Shaping a minibinder against a Nocardia ESAT-6-like protein

The starting design is a 75-residue minibinder whose two helices, joined by an acidic stretch, lie along the helices of an ESAT-6-like protein from Nocardia.

Target: MSDHMLYDEATMTELFNNLNENYAKLQQEGENLETAAAKLSQAWEGNAALAGFTTVKSKWDNEFGDTLVILNKVAAAVENALQRALGTDQKIGDGFSF

Starting design: QRELIREIVRSLRRILRILVEENKQIVRLFERLVRDDDDDDDEDEEIERELIRPAERLFKIAFEMFAIFLAAFEQ

Computed backbone of the complex, before any changes:
Amino acid sequence: MSDHMLYDEATMTELFNNLNENYAKLQQEGENLETAAAKLSQAWEGNAALAGFTTVKSKWDNEFGDTLVILNKVAAAVENALQRALGTDQKIGDGFSF
Amino acid sequence: QRELIREIVRSLRRILRILVEENKQIVRLFERLVRDDDDDDDEDEEIERELIRPAERLFKIAFEMFAIFLAAFEQ
């Protein structure tokens, strides 16, 4: 049994689809986090922890946003590499959805 | 307050778990793709570098957030 038999188009496409599904889940959890953090900031008015939380939350927002951008760039690079590995340029250009 | 902190911790945990799984999937894809294109290693290394460092930074920030929560519980 060869690793090339495990790398067929269907298997590689499924792995790529999993990347996209996880990206959507990250966006949803990011929104859930934003909602809870906003409520916590209101509840922590006057609490000594609020300033530190606000600072760390701002750092998280910047890095999480950058991470989503990088994941999109990686997905595009993986798609291009997948097209090259499968040796068929027309499949990706002929309305194959990715 | 404690319910909101639980919600935040749950979301952070889920995000970090998804990022770990995403990283594993991307590494698996690169390993399969690189084995078919040995002459072009520079592109693969650049992509791998771009994946690992953001996840590390998010883990560190999440631990900073956990430390703030622990200190708040002691008050």

The binder's first helix runs from target W44 past L40, L33 and L26 to M12. Its second returns along target T67, W60, V56 and F53. The contacts are mostly hydrophobic, with salt bridges to target E29, K59 and E63.

All structures and binding outcomes here are computational estimates, and none has been measured. Each design makes one or more replacements in the binder and is compared with the reference, the best design up to that point.

1. Q: What does R57I do in the second helix? A: It is predicted to boost binding. Binder R57 forms a salt bridge with target E63, whereas isoleucine simply rests against that residue. The bridge therefore seems dispensable, although the contacts do not show why the exchange helps. This design becomes the reference.

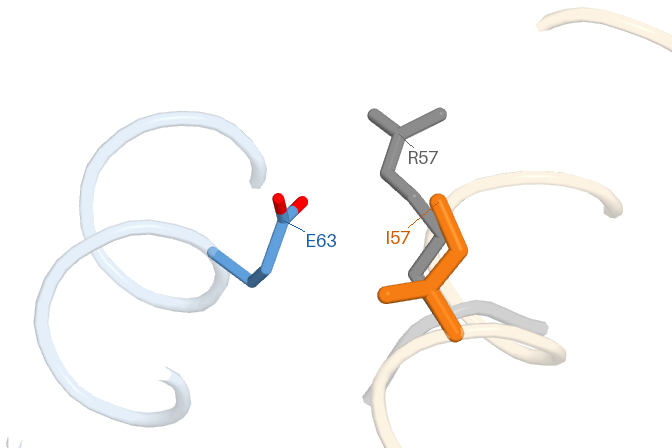
R57I beside target E63, with the old side chain gray, the new one orange and the target blue. Dashes in these pictures mark polar contacts in a single prediction; the description keeps to bonds found in a majority of the models.

2. Q: How does L12Y/I26T/L33V/R35K fare? A: Predicted binding diminishes sharply. Binder Y12 still meets target L33 and W60, but the smaller T26 loses target L19 and V33 loses target L82. Neither side chain at binder position 35 makes a steady contact. Thinner hydrophobic packing may be responsible, though no single replacement can be blamed. The reference stays.

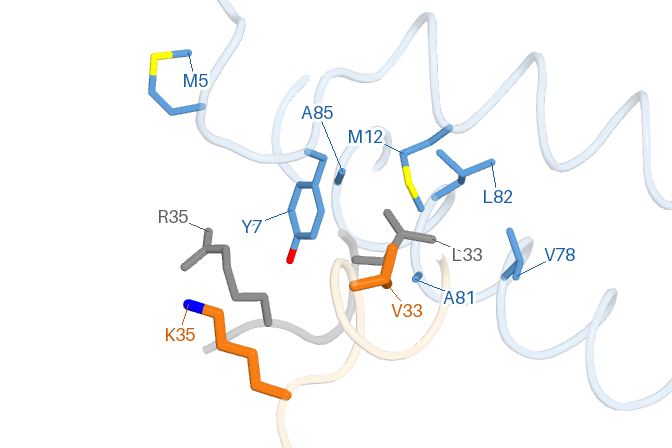
L33V and R35K with target M12, A81, L82 and nearby residues.

3. Q: What follows from F69I, near the binder's C-terminus? A: This replacement alone is predicted to diminish binding greatly. Binder F69 spans target L40, W44 and F53, while isoleucine no longer reaches L40. Binder I5 also loses target L40, and I68 loses target W44. The broad ring probably holds this hydrophobic cluster together, and F69 is kept.

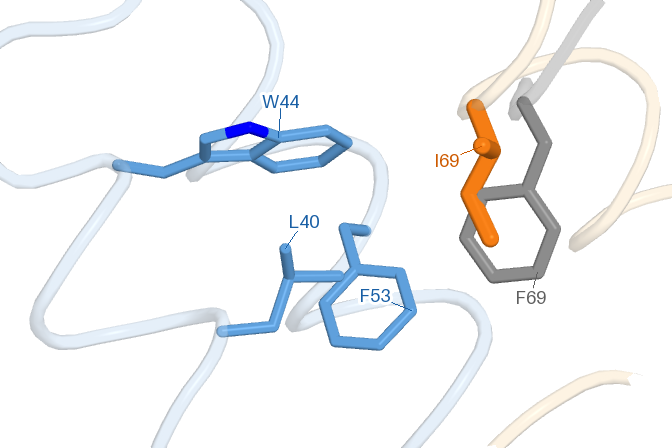
F69I among target L40, W44 and F53.

4. Q: What about Q1H at the other terminus? A: A large drop in binding is predicted. In the reference, binder Q1 only grazes target L40 and A43. Histidine lies against target A43 and W44 and hydrogen-bonds to the A43 backbone. These added contacts do not explain the loss, and the replacement is dropped.

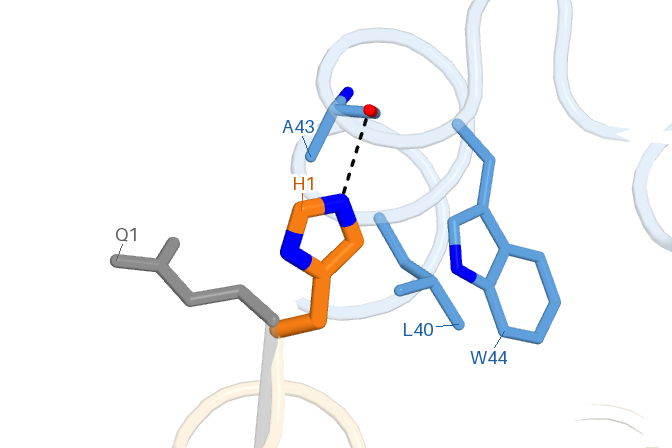
Q1H near target L40, A43 and W44.

5. Q: How does the first helix respond to L12Q/F30I? A: The pair is predicted to diminish binding severely. Binder Q12 keeps leucine's neighbors, target L33 and W60, but brings a polar amide to that nonpolar surface. Binder I30 gives up phenylalanine's contact with target V78. Either change could be costly, and neither is retained.

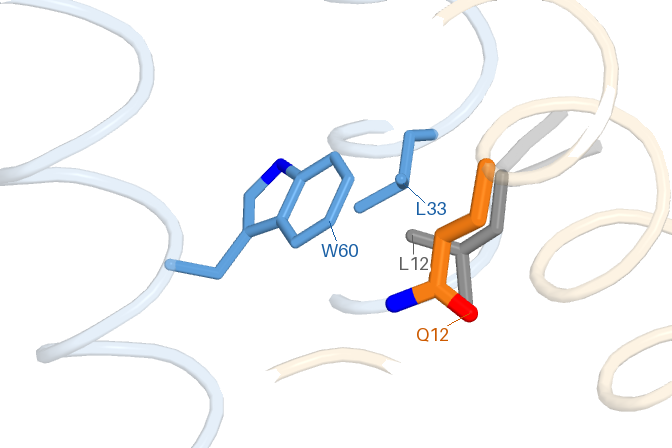
L12Q beside target L33 and W60.

6. Q: What happens with I68R? A: Binding is predicted to diminish greatly, and the binder cannot be placed on the target with confidence. Binder I68 nestles among target W44, G52, F53 and V56. A long, charged side chain probably suits this nonpolar patch poorly, but no new contacts can be described reliably. The reference keeps I68.

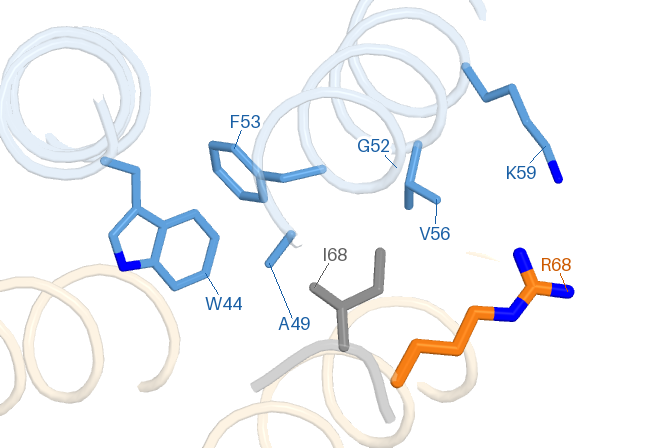
I68R, laid onto the earlier design's pose, with target W44, G52, F53 and V56.

7. Q: What comes of E22Q/R32I/P54L/I61L? A: Together they are predicted to boost binding. Binder Q22 keeps glutamate's contacts and adds hydrogen bonds to target N22 and the backbone of target L19, as an amide's donor group allows. Binder I32 replaces a charged neighbor of target M12 with a nonpolar one. Binder L54 adds target E63 and D66 to proline's contact with T67, and may steady the helix. Binder L61 trades target E63 for V56. The credit cannot be divided, and all four enter the new reference.

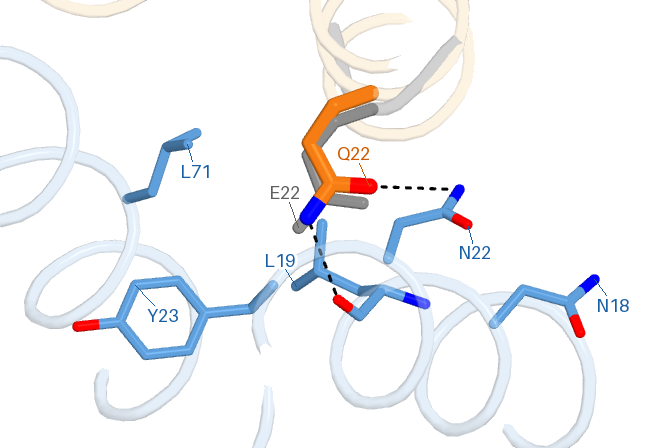
E22Q with target L19, N22, L71 and nearby residues.

8. Q: What is the effect of shortening two side chains with L19A/I57V? A: Predicted binding is essentially unchanged. Binder A19 hardly reaches target L26, which leucine contacts, while V57 still meets target E63. Neither position appears to need its full bulk. The reference stands.

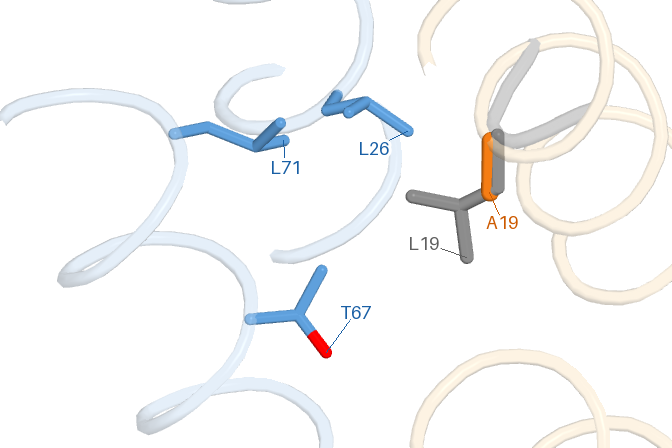
L19A near target L26, T67 and L71.

9. Q: Where does L12I/Q25E/L29E/R35Y lead? A: The model predicts about the same binding. Binder I12 preserves the hydrophobic contact with target L33 and W60. Binder E25 sits closer to the target than glutamine, meeting L15 and hydrogen-bonding to N18. Binder E29 keeps target L15 but exchanges M12 and V78 for T11, and Y35 loses arginine's faint contact with target H4. Gains and losses may cancel. None of these is carried forward.

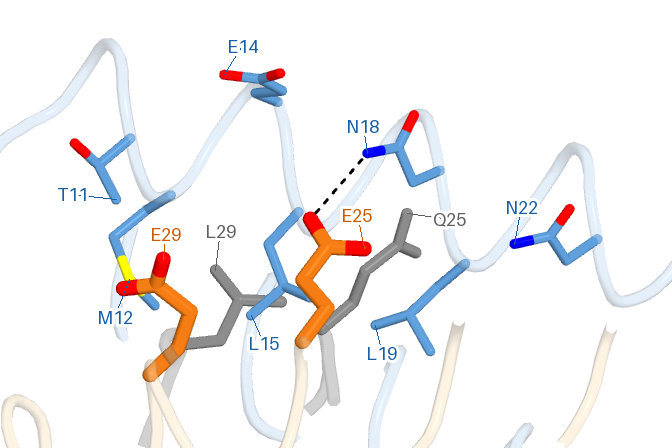
Q25E and L29E with target T11, M12, L15 and N18.

10. Q: What does Q25N do by itself? A: It leaves predicted binding about where it is. Both amides at binder position 25 only brush target L15, N18, L19 and N22, so shortening the side chain presumably gives up little. The reference is unchanged.

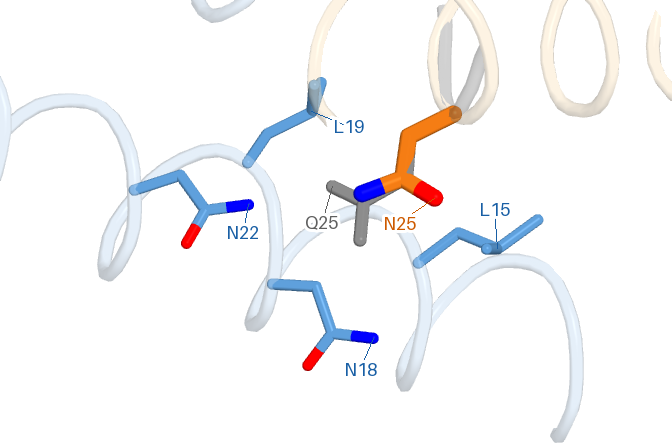
Q25N near target L15, N18, L19 and N22.

11. Q: And what of Q25N/D36R? A: This combination is predicted to boost binding. Binder D36 has no steady partner, whereas arginine forms a salt bridge with target E9 and lies against target M12. Binder N25 now rests on target L15. Because Q25N alone is neutral, the gain probably comes from D36R, which puts a positive charge by an acidic part of the target. Both replacements join the reference.

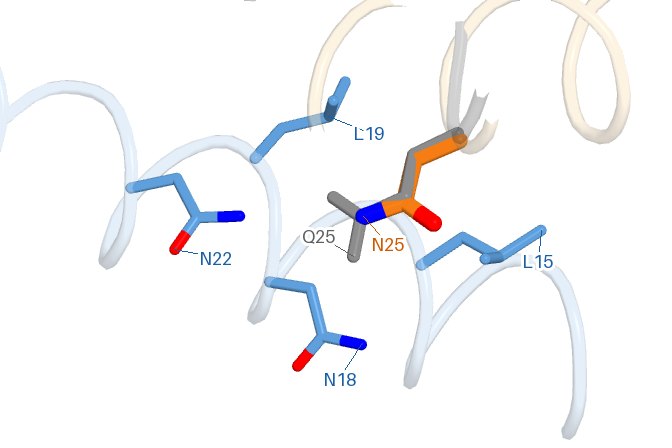
Q25N with target L15, N18, L19 and N22.

12. Q: How does I5F/L58F/I68H/A72I turn out? A: It is predicted to diminish binding heavily. Binder F5 adds target W44 to its contact with L40, but F58 loses leucine's hold on target W60, E63 and F64. Binder H68 meets target V56 instead of W44, G52 and F53, and I72 loses target W44. The bulkier side chains may keep the second helix from seating closely, though their separate effects are unknown. All are discarded.

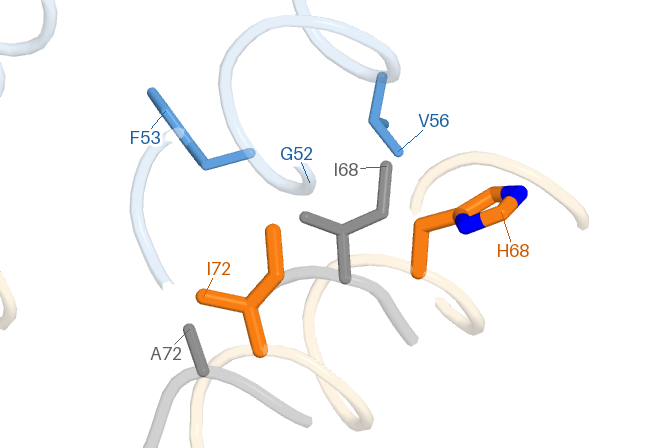
I68H and A72I with target G52, F53 and V56, the old binder laid onto the new pose.

13. Q: What results from L4I/I5M/V20R/I26L? A: Predicted binding is greatly diminished. Binder I4 keeps target K39 and L40, M5 adds target W44, and L26 adds target A75. Position 20 stays out of steady contact. Elsewhere, binder I8, I15 and L29 lose target A37, L26 and L19, respectively. Subtle repacking may matter, but the contacts offer no clear cause. The reference remains.

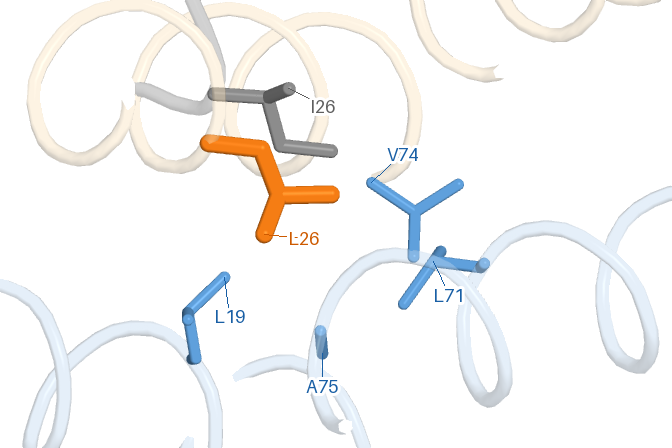
I26L with target L19, L71, V74 and A75.

14. Q: What does I15A/I18P do in the middle of the first helix? A: The two are predicted to diminish binding. Binder I15 fills the space among target L26, E29, W60 and F64, which alanine scarcely reaches. Binder P18 keeps isoleucine's contacts with target N22, K25 and L26, but proline tends to distort a helix. The salt bridge from binder R14 to target E29 also disappears. Either replacement could contribute, and both isoleucines stay.

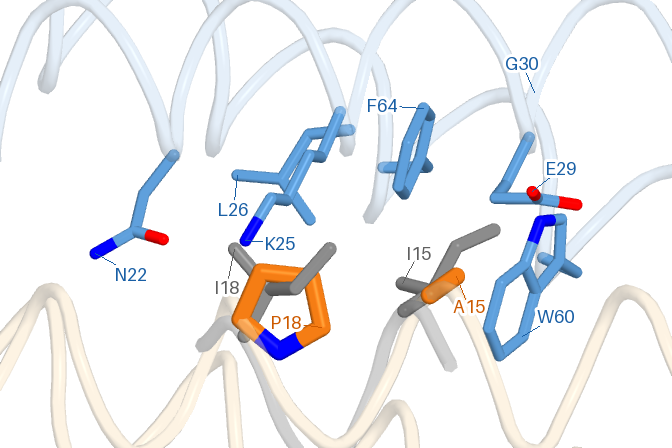
I15A and I18P with target N22, K25, L26, E29, W60 and F64.

15. Q: How does L16V/R36A compare? A: Diminished binding is predicted. Binder V16 falls short of target W60, which leucine touches. Binder A36 loses arginine's salt bridge to target E9 and its contact with target M12, and a new bridge from binder D37 to target R84 apparently does not compensate. This fits a useful role for R36, though L16V may share the blame. Neither is adopted.

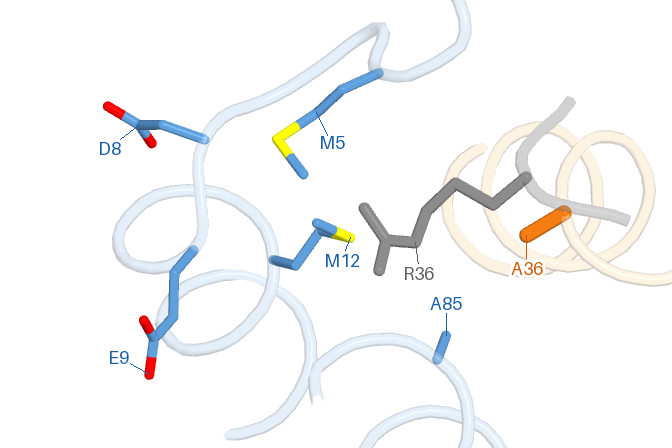
R36A with target D8, E9, M12 and nearby residues.

16. Q: What is the result of I15R/I26V? A: A steep decline in binding is predicted, and the pose shifts. Binder R15 forms a salt bridge with target E29 and meets N32 and L33, abandoning isoleucine's contacts with target L26, W60 and F64. Binder V26 keeps target L19 but trades V74 for N22 and L71. A charge at a hydrophobic anchor is the likely trouble, although it is not tested alone. The reference holds.

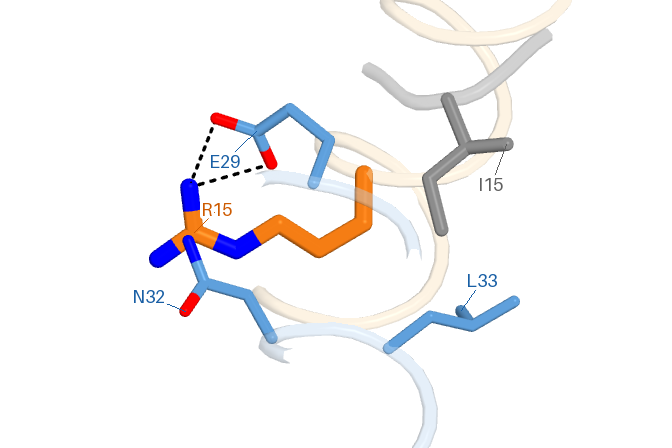
I15R with target E29, N32 and L33, the old binder laid onto the new pose.

17. Q: What about S11I/I26V/I57R/F73L? A: Little change in binding is predicted. Binder I11 gives up serine's hydrogen bond to target E29 and instead lies against E29, N32 and L33. Binder V26 loses target L19, R57 restores the salt bridge to target E63, and position 73 remains without a steady partner. Valine at 26 and arginine at 57 thus seem tolerable in this combination. The reference is kept.

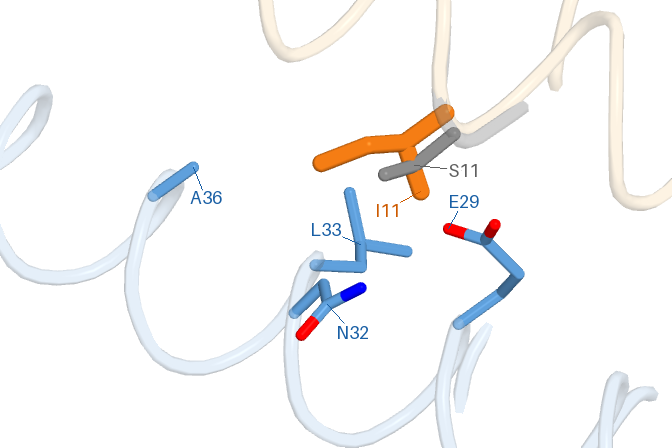
S11I beside target E29, N32, L33 and A36.

18. Q: How does I5L/S11V fare? A: The pair is predicted to diminish binding greatly. Binder L5 adds target W44 to L40, while V11 loses the hydrogen bond to target E29 and touches E29, N32 and L33. Isoleucine makes the same trade at position 11 in design 17 without an overall penalty, so suspicion falls on I5L, though the contacts do not settle it. Neither is kept.

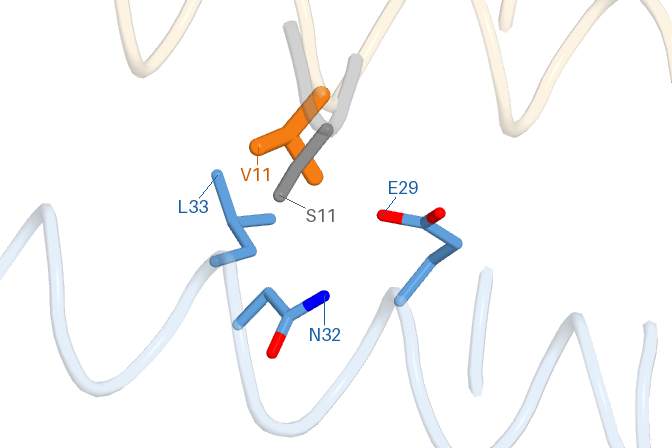
S11V beside target E29, N32 and L33.

19. Q: What follows from R14K/E64G? A: Predicted binding diminishes sharply. Binder K14 preserves arginine's salt bridge to target E29, while G64 all but loses glutamate's contact with target V56. Glycine may also loosen the second helix, although the two replacements are not tested separately. The reference is unchanged.

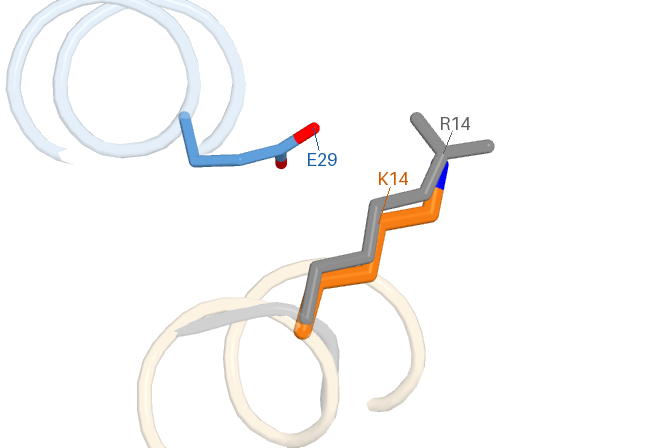
R14K beside target E29.

The best design overall is design 11, which carries E22Q/Q25N/R32I/D36R/P54L/R57I/I61L. It is predicted to bind far better than the starting design, and its interface is modelled with confidence.

Final design: QRELIREIVRSLRRILRILVEQNKNIVRLFEILVRRDDDDDDEDEEIERELIRLAEILFKLAFEMFAIFLAAFEQ

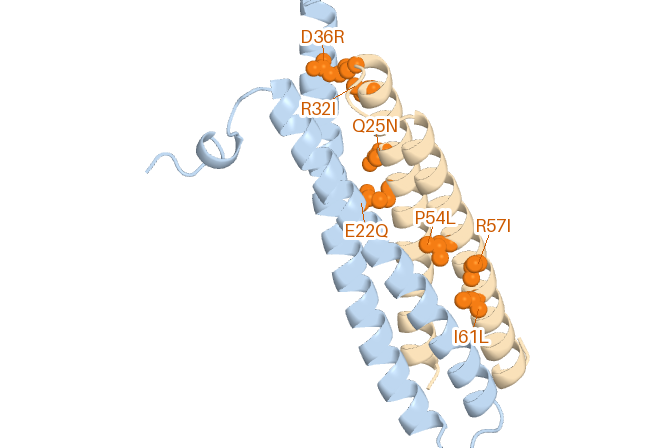
The whole final complex, with the target pale blue, the binder pale orange and the side chains that differ from the start as orange spheres.

The predictions favor a binder that covers the target's long hydrophobic face with closely fitting side chains. The clearest needs lie around target L40, W44 and F53, where binder position 69 prefers phenylalanine to isoleucine and 68 prefers isoleucine to arginine. Nearby, glutamine is favored over histidine at position 1, and isoleucine is the safest choice at 5. Around target W60, the favored side chains are aliphatic: leucine or isoleucine at binder position 12, isoleucine at 15, and leucine at 16 and 58, though this evidence comes from combined replacements.

Polar groups are favored where they find partners, notably binder R36 with target E9, and possibly Q22 with target N22 and the L19 backbone. The favored design also has nonpolar residues at binder positions 32, 54, 57 and 61, while 19 and 25 tolerate shorter side chains. The predictions argue against charges at hydrophobic anchors, extra bulk along the second helix's contact face, and probably new proline or glycine within the helices. An added contact or salt bridge does not by itself ensure better predicted binding.